Researcher: The starting design is an 84-residue minibinder against a putative quinol monooxygenase from Pseudomonadota.

Target sequence: MIKMTLSALALGLAGVGVTTIPAAAQTPAPTYRQLDAGEHALVVRFTVLPEQRENFLRVMKARIADSRTHPAVVDFRILATADPLVFQGFESFTSRAAFQEFARTPQSHAFLTEMKSILARYLEVSFLTPLP

Starting binder: SEERRRIRERLIRQVEEMIRELNDQMFDIRSIFYRLLAEIESEPGGSGEAAEELEEAYEEVRDELMDMVDELLEILMMLYMMDD

In silico complex, binder last:
Amino acid sequence: MIKMTLSALALGLAGVGVTTIPAAAQTPAPTYRQLDAGEHALVVRFTVLPEQRENFLRVMKARIADSRTHPAVVDFRILATADPLVFQGFESFTSRAAFQEFARTPQSHAFLTEMKSILARYLEVSFLTPLP
Amino acid sequence: SEERRRIRERLIRQVEEMIRELNDQMFDIRSIFYRLLAEIESEPGGSGEAAEELEEAYEEVRDELMDMVDELLEILMMLYMMDD
């Protein structure tokens, strides 16, 4: 079964009058893999002040978009929980050294500075290693 | 070495406990701040100046505690990066 989609996963080109080329845009199958032994991961819990929830979402949306451009980043997923003020992040990187380089960027520093006024509890981080 | 690894793991746990304690302190101090603020605002002729001074003091303490957590997170990252 062939599924065609015009979602943001599609190329997003609005071509008028273009088109002797067939656009066989298919949504690719999701790619899944386990992290490799040298990769680095962490989980972060964000507990936000009620009055700062919308700011958190705005800031985090920008942070996620920025992370997509960084070669060190394998995963950068921020997920809601049943508590509307609590969010869980899963972040992974190509190596521990790559994580350190990412963490020391001006963008990461600016993000952490913004979190100081948004969070009710400061970052709760657990460092993780891939299963062998 | 195995001894170095065990020492590093113990230090990691100790730093994680310190961070947890600081976060608990931040939560407690904020609770104290709001109770004191409510007392100031409930007084006849309540003082906006006193409320502002209290807010500034709270923010300074909060910022210092958050800076301490930042420093401990840097130490935690260094401990995690060690291979000996």

How does it sit?

Modeller: All structures and outcomes here come from computation, not experiment. Both binder helices meet the target's loop at L119 to Y122. On helix 1, N23 hydrogen-bonds to the backbone of Y122 and D24 forms a salt bridge with R121. On helix 2, M66, V69 and D70 surround Y122, while D67 and D70 pair with K116. Further along, binder residues L73 to M81 cover the target's strand residues V125 and F127 and helix residues R96, F99 and Q100.

Researcher: The binder's V69 rests against the target's Y122. Verdict on V69A?

Modeller: Strongly beneficial, as predicted, and it becomes the baseline. Alanine still touches Y122, while binder R62 gains hydrogen bonds to the backbone of K116 and L119, and M66 reaches L119. The smaller side chain probably lets helix 2 settle closer.

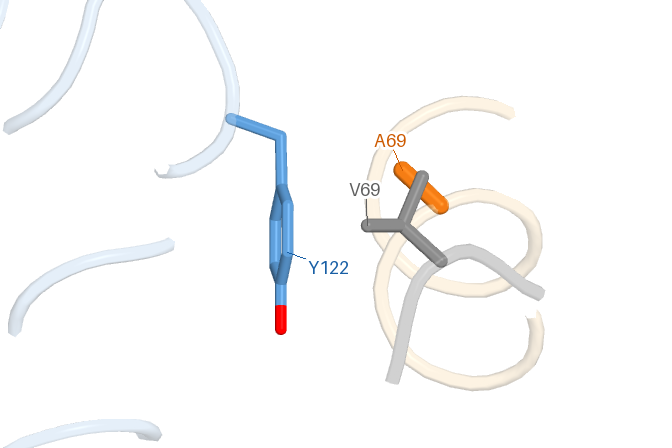
V69A beside the target's Y122, with the old side chain gray, the new one orange and target residues blue. Each close-up shows one of several predicted models, with close polar atoms joined by dashes; the text follows the consensus of the predictions, so the two can differ.

Researcher: Binder N23 holds the R121 and Y122 stretch, Y80 lies on F127, and D84 has no stable partner. If N23V, Y80R and D84S were adopted, would they be worth keeping?

Modeller: No, predicted binding declines sharply, and the mutant has no reliable docked position. Valine cannot make asparagine's side-chain hydrogen bonds, which may matter, but the three effects can't be separated.

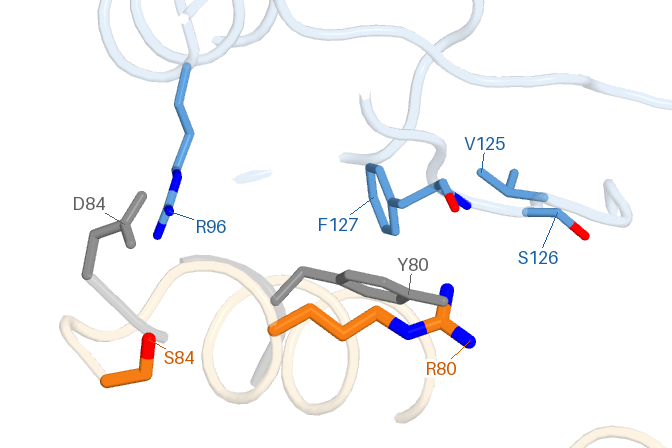
Y80R and D84S with the target's R96, V125, S126 and F127.

Researcher: R62 hydrogen-bonds to the target's backbone at K116 and L119. If we introduce R62M, should we expect improvement?

Modeller: No, expect a decline. Methionine finds no lasting contact, and binder M66 loses its packing on L119, R121 and Y122. The loop's backbone seems to need a hydrogen-bond donor, which methionine's side chain lacks.

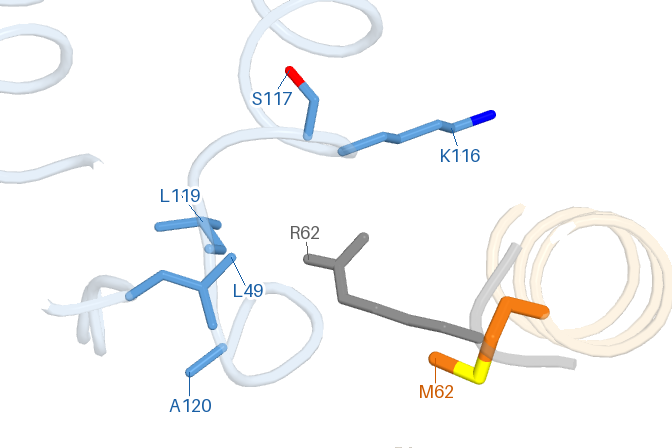
R62M with the target's L49, K116, S117, L119 and A120.

Researcher: N23 nestles against R121 and Y122 and bonds to the latter's backbone. Does N23Y damage the interface?

Modeller: Yes, predicted binding suffers badly, and no dependable pose remains. A large ring probably cannot fit where the compact amide meets the target's backbone.

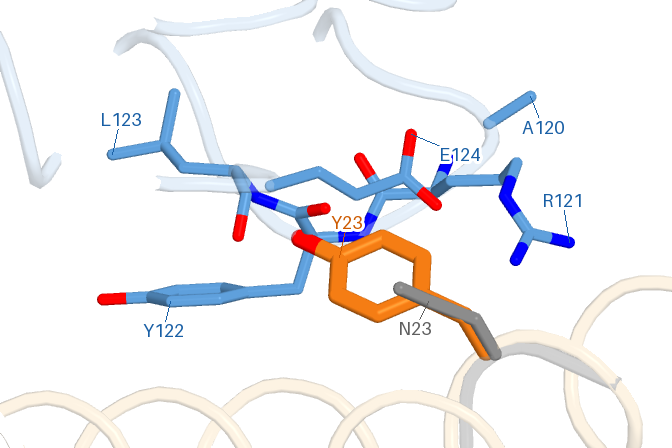
N23Y laid onto the earlier design's pose, with the target's A120 to E124.

Researcher: Binder E16 and R20 only graze V125 and R121 respectively, and A69 touches Y122. Do E16L, R20K and A69V tend to improve or spoil binding?

Modeller: They spoil it severely in the prediction, leaving the binder's placement uncertain. Restoring valine undoes the earlier gain, but the starting design docks with valine there, so the other mutations probably contribute.

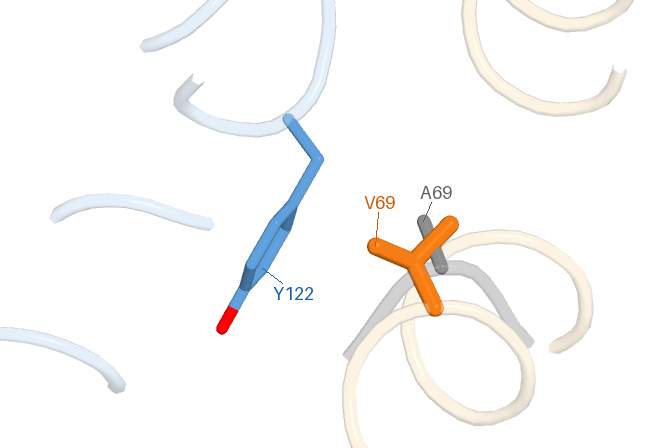
A69V beside the target's Y122.

Researcher: Again R62 bonds to the loop backbone, A69 meets Y122, and D84 is free. How does a mutant with R62Q, A69M and D84Y fare against the baseline?

Modeller: It is predicted to fare far worse. Neither Q62 nor Y84 holds a contact. M69 still touches Y122 and binder F27 reaches R121, but M66 leaves L119 and R121, and D67's salt bridge breaks. Lost hydrogen bonds and extra bulk at 69 are both plausible causes.

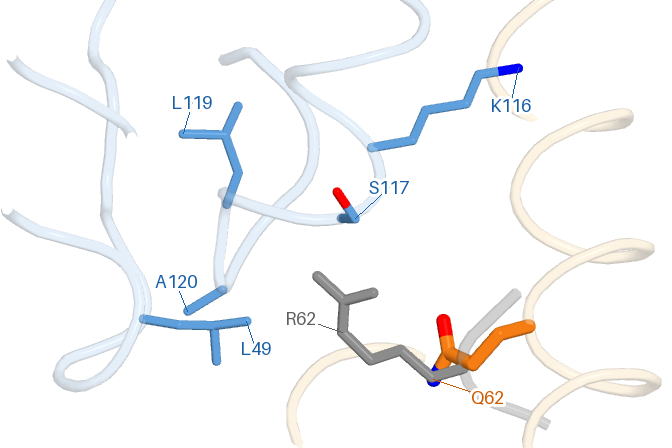
R62Q with the target's L49, K116, S117, L119 and A120.

Researcher: Beside R62 and its backbone bonds, M66 spans the target's L119, R121 and Y122, while Y80 covers F127 further along. Verdict on R62M, M66I and Y80L?

Modeller: Heavily detrimental to predicted binding, and the binder shifts. L80 keeps F127 and the backbone bond to R96, but M62 disengages, I66 touches only K116, and binder D70 no longer packs against K116 or Y122. R62M is unfavorable alone, so it likely explains part of this.

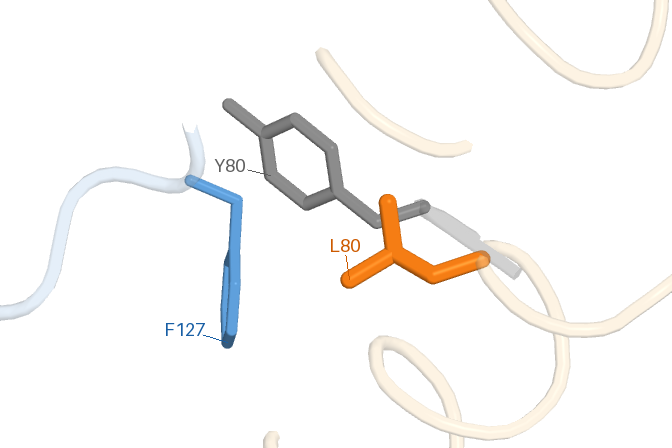
Y80L beside the target's F127.

Researcher: If only M66I were adopted, replacing the methionine across L119, R121 and Y122, would it be worth keeping?

Modeller: No, modelled binding declines. Isoleucine contacts just K116, and binder R62 loses its bond to L119 and D67 its salt bridge. A short, branched side chain probably cannot follow the loop as flexible methionine does.

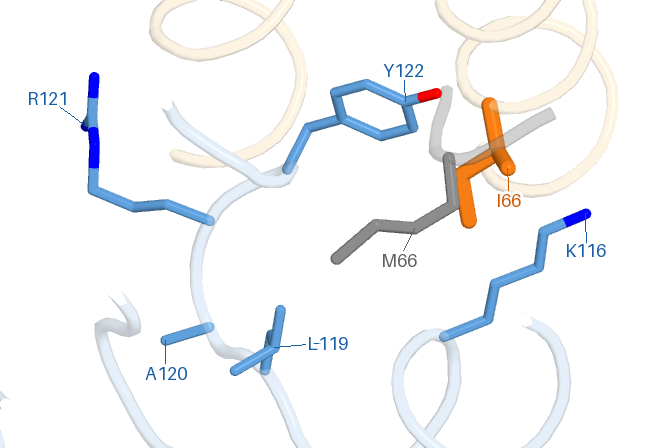
M66I with the target's K116 and L119 to Y122.

Researcher: Binder F27 and D63 have no consistent contacts, and Y34 just brushes the target's E51. Should we expect improvement from F27D, Y34D and D63A?

Modeller: Yes, improvement is expected, and all three enter the baseline. D27 forms a salt bridge with R121, while D34 and A63 stay clear of the target. Binder M26 also reaches R121 and R62 bonds to the backbone of S117, though R30 leaves L49. A second acid beside R121 is an appealing explanation, but it isn't tested alone.

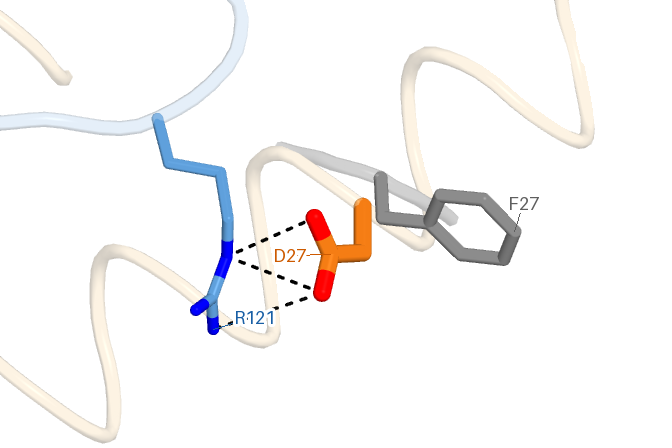
F27D beside the target's R121.

Researcher: Binder S42 and E52 make no regular contact, and M81 lies against R96 and F99. Do S42A, E52A and M81F damage the interface?

Modeller: No, predicted binding holds about level, so the baseline stays. The alanines remain uninvolved. F81 adds Q100 and binder M77 reaches F127, while R62 loses its bond to S117. The patch seems to accept a ring without clearly rewarding it.

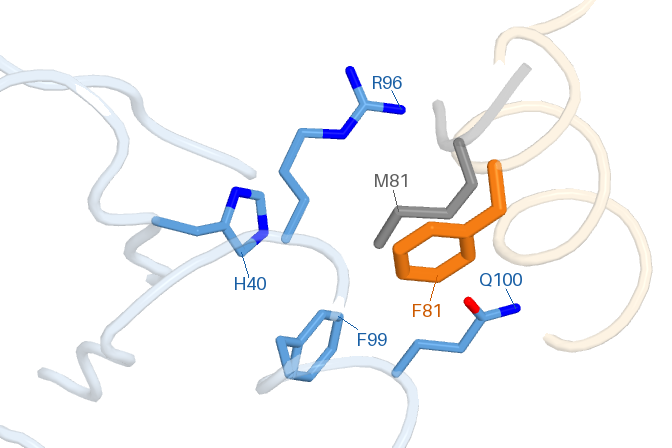
M81F with the target's H40, R96, F99 and Q100.

Researcher: R62 now bonds to the backbone of K116, S117 and L119. Does R62N tend to improve or spoil binding?

Modeller: It tends to spoil it, by the prediction. Asparagine only skims K116. It can donate hydrogen bonds, but apparently doesn't reach these partners, so polarity alone isn't enough.

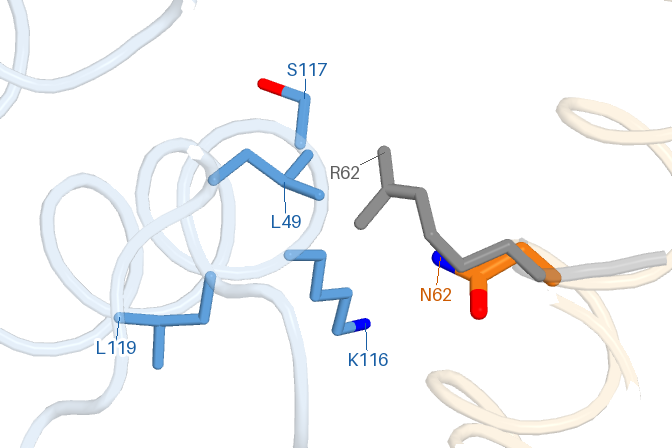
R62N with the target's L49, K116, S117 and L119.

Researcher: A69 still sits against Y122. How does A69I fare against the baseline?

Modeller: It is computed to fare worse. Isoleucine keeps that contact and some others appear, but binder N23 stops packing on Y122 and M26 on R121. As with valine, the bulk probably disturbs how the helices close around the loop.

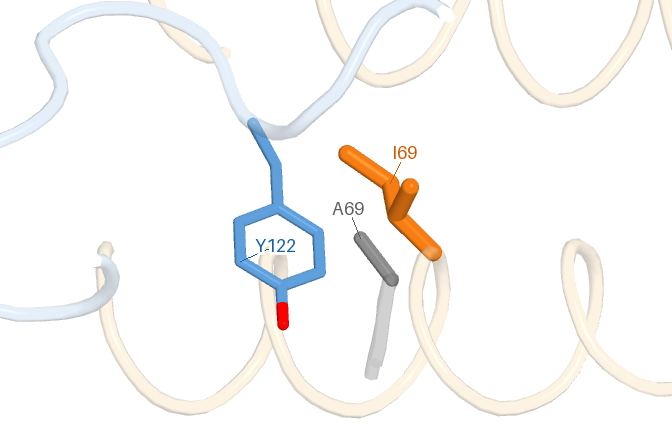
A69I beside the target's Y122.

Researcher: R62 grips the loop backbone, L73 touches Y122, and M81 meets R96 and F99. Verdict on R62H, L73F and M81F?

Modeller: Beneficial in the prediction, and this is the new baseline. Histidine keeps the backbone bond to L119, which methionine, glutamine and asparagine all lose, and it leans on A120. F73 spans Y122 and V125, and F81 adds Q100. Broader hydrophobic cover with that bond preserved may explain the gain, though no single mutation can be credited.

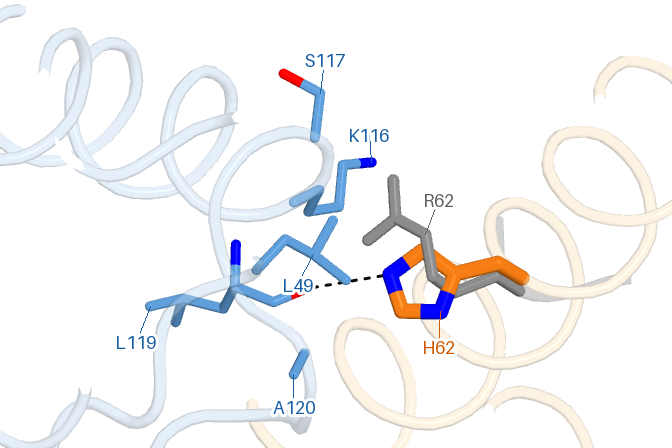
R62H with the target's L49, K116, S117, L119 and A120.

Researcher: Binder D67 makes a salt bridge with K116. If D67V were adopted, would it be worth keeping?

Modeller: Not especially; predicted binding barely changes, and we keep aspartate. Valine hardly reaches K116. The bridge is probably dispensable because binder D70 also pairs with that lysine.

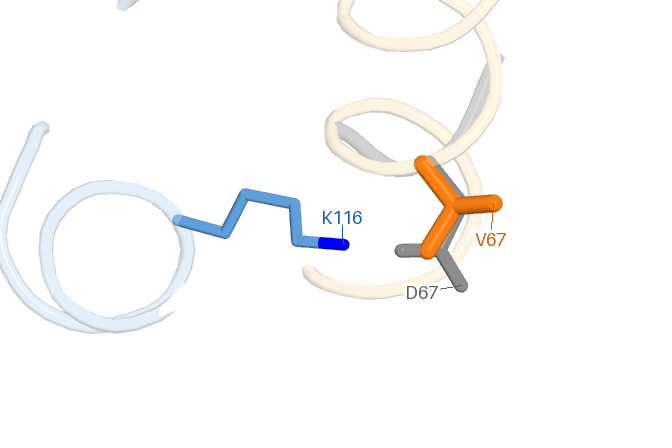
D67V beside the target's K116.

Researcher: Y80 now hydrogen-bonds to the target's H40, packs against H40 and F127, and bonds through its backbone to R96. Should we expect improvement from Y80R?

Modeller: No, expect no meaningful change, so tyrosine stays. Arginine keeps F127 and the backbone bond, while binder F81 takes up packing on H40 and F127, perhaps compensating. This hints that N23V caused the earlier collapse involving Y80R, although the baseline has since changed.

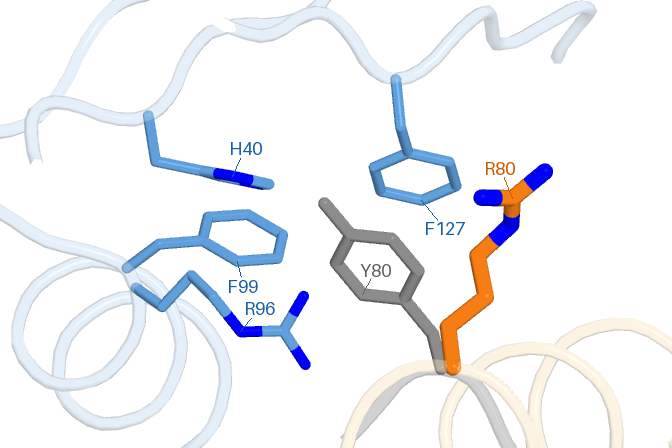
Y80R with the target's H40, R96, F99 and F127.

Researcher: Binder M26 lies along R121. Does M26Y damage the interface?

Modeller: Yes, predicted binding suffers greatly. Tyrosine touches A120 as well as R121, but binder H62 loses A120 and R30 loses L49. The ring may crowd its neighbors, though the contacts don't fully explain so large a drop.

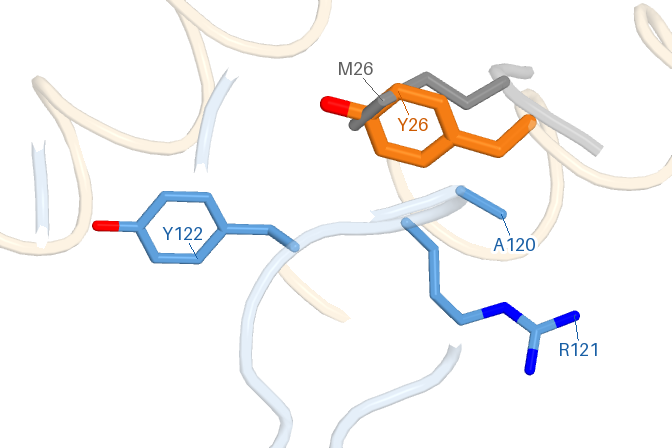
M26Y with the target's A120, R121 and Y122.

Researcher: N23 still touches R121 and Y122 and bonds to the Y122 backbone. Does N23K tend to improve or spoil binding?

Modeller: It is predicted to spoil it badly. Lysine reaches E124 and bonds to the backbone of L123 instead, while binder D24 loses its salt bridge with R121 and M66 leaves L119. Asparagine's particular length and bonding geometry seem to matter, since every mutant replacing it does poorly.

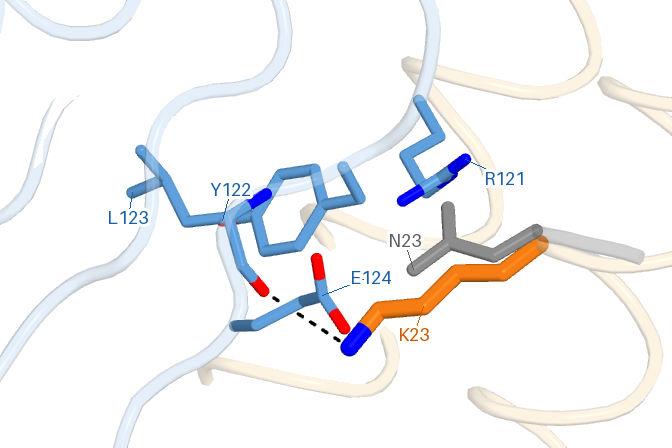
N23K with the target's R121, Y122, L123 and E124.

Researcher: Which design comes out best overall?

Modeller: The one carrying F27D, Y34D, R62H, D63A, V69A, L73F and M81F. It has a confidently modelled interface and is predicted to bind far better than the start.

Final binder: SEERRRIRERLIRQVEEMIRELNDQMDDIRSIFDRLLAEIESEPGGSGEAAEELEEAYEEVHAELMDMADELFEILMMLYFMDD

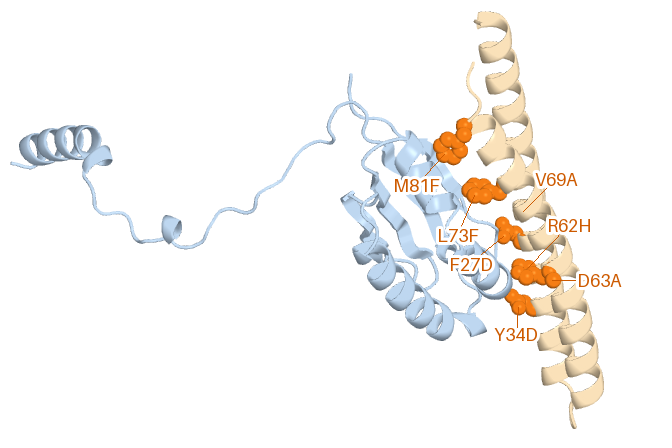
The final complex, with the target pale blue, the binder pale orange and side chains that differ from the start as orange spheres.

Researcher: What does this target want from a binder?

Modeller: The predictions favor a close fit around its loop from L119 to Y122. On the binder, that means asparagine at 23 for the Y122 backbone, flexible methionines at 26 and 66, and a small alanine at 69. Position 62 does best with a donor that reaches the L119 backbone, such as arginine or histidine.

The best design also sets acids at 24 and 27 against R121, and D70 against K116 and Y122, though none is tested alone. The same caution applies to the phenylalanines at 73 and 81, which with M77 cover the target's V125, F127 and F99. Positions 67 and 80 appear more tolerant.

The predictions argue against replacing N23, adding bulk at 26 or 69, putting a branched side chain at 66, or giving up the backbone hydrogen bond from 62.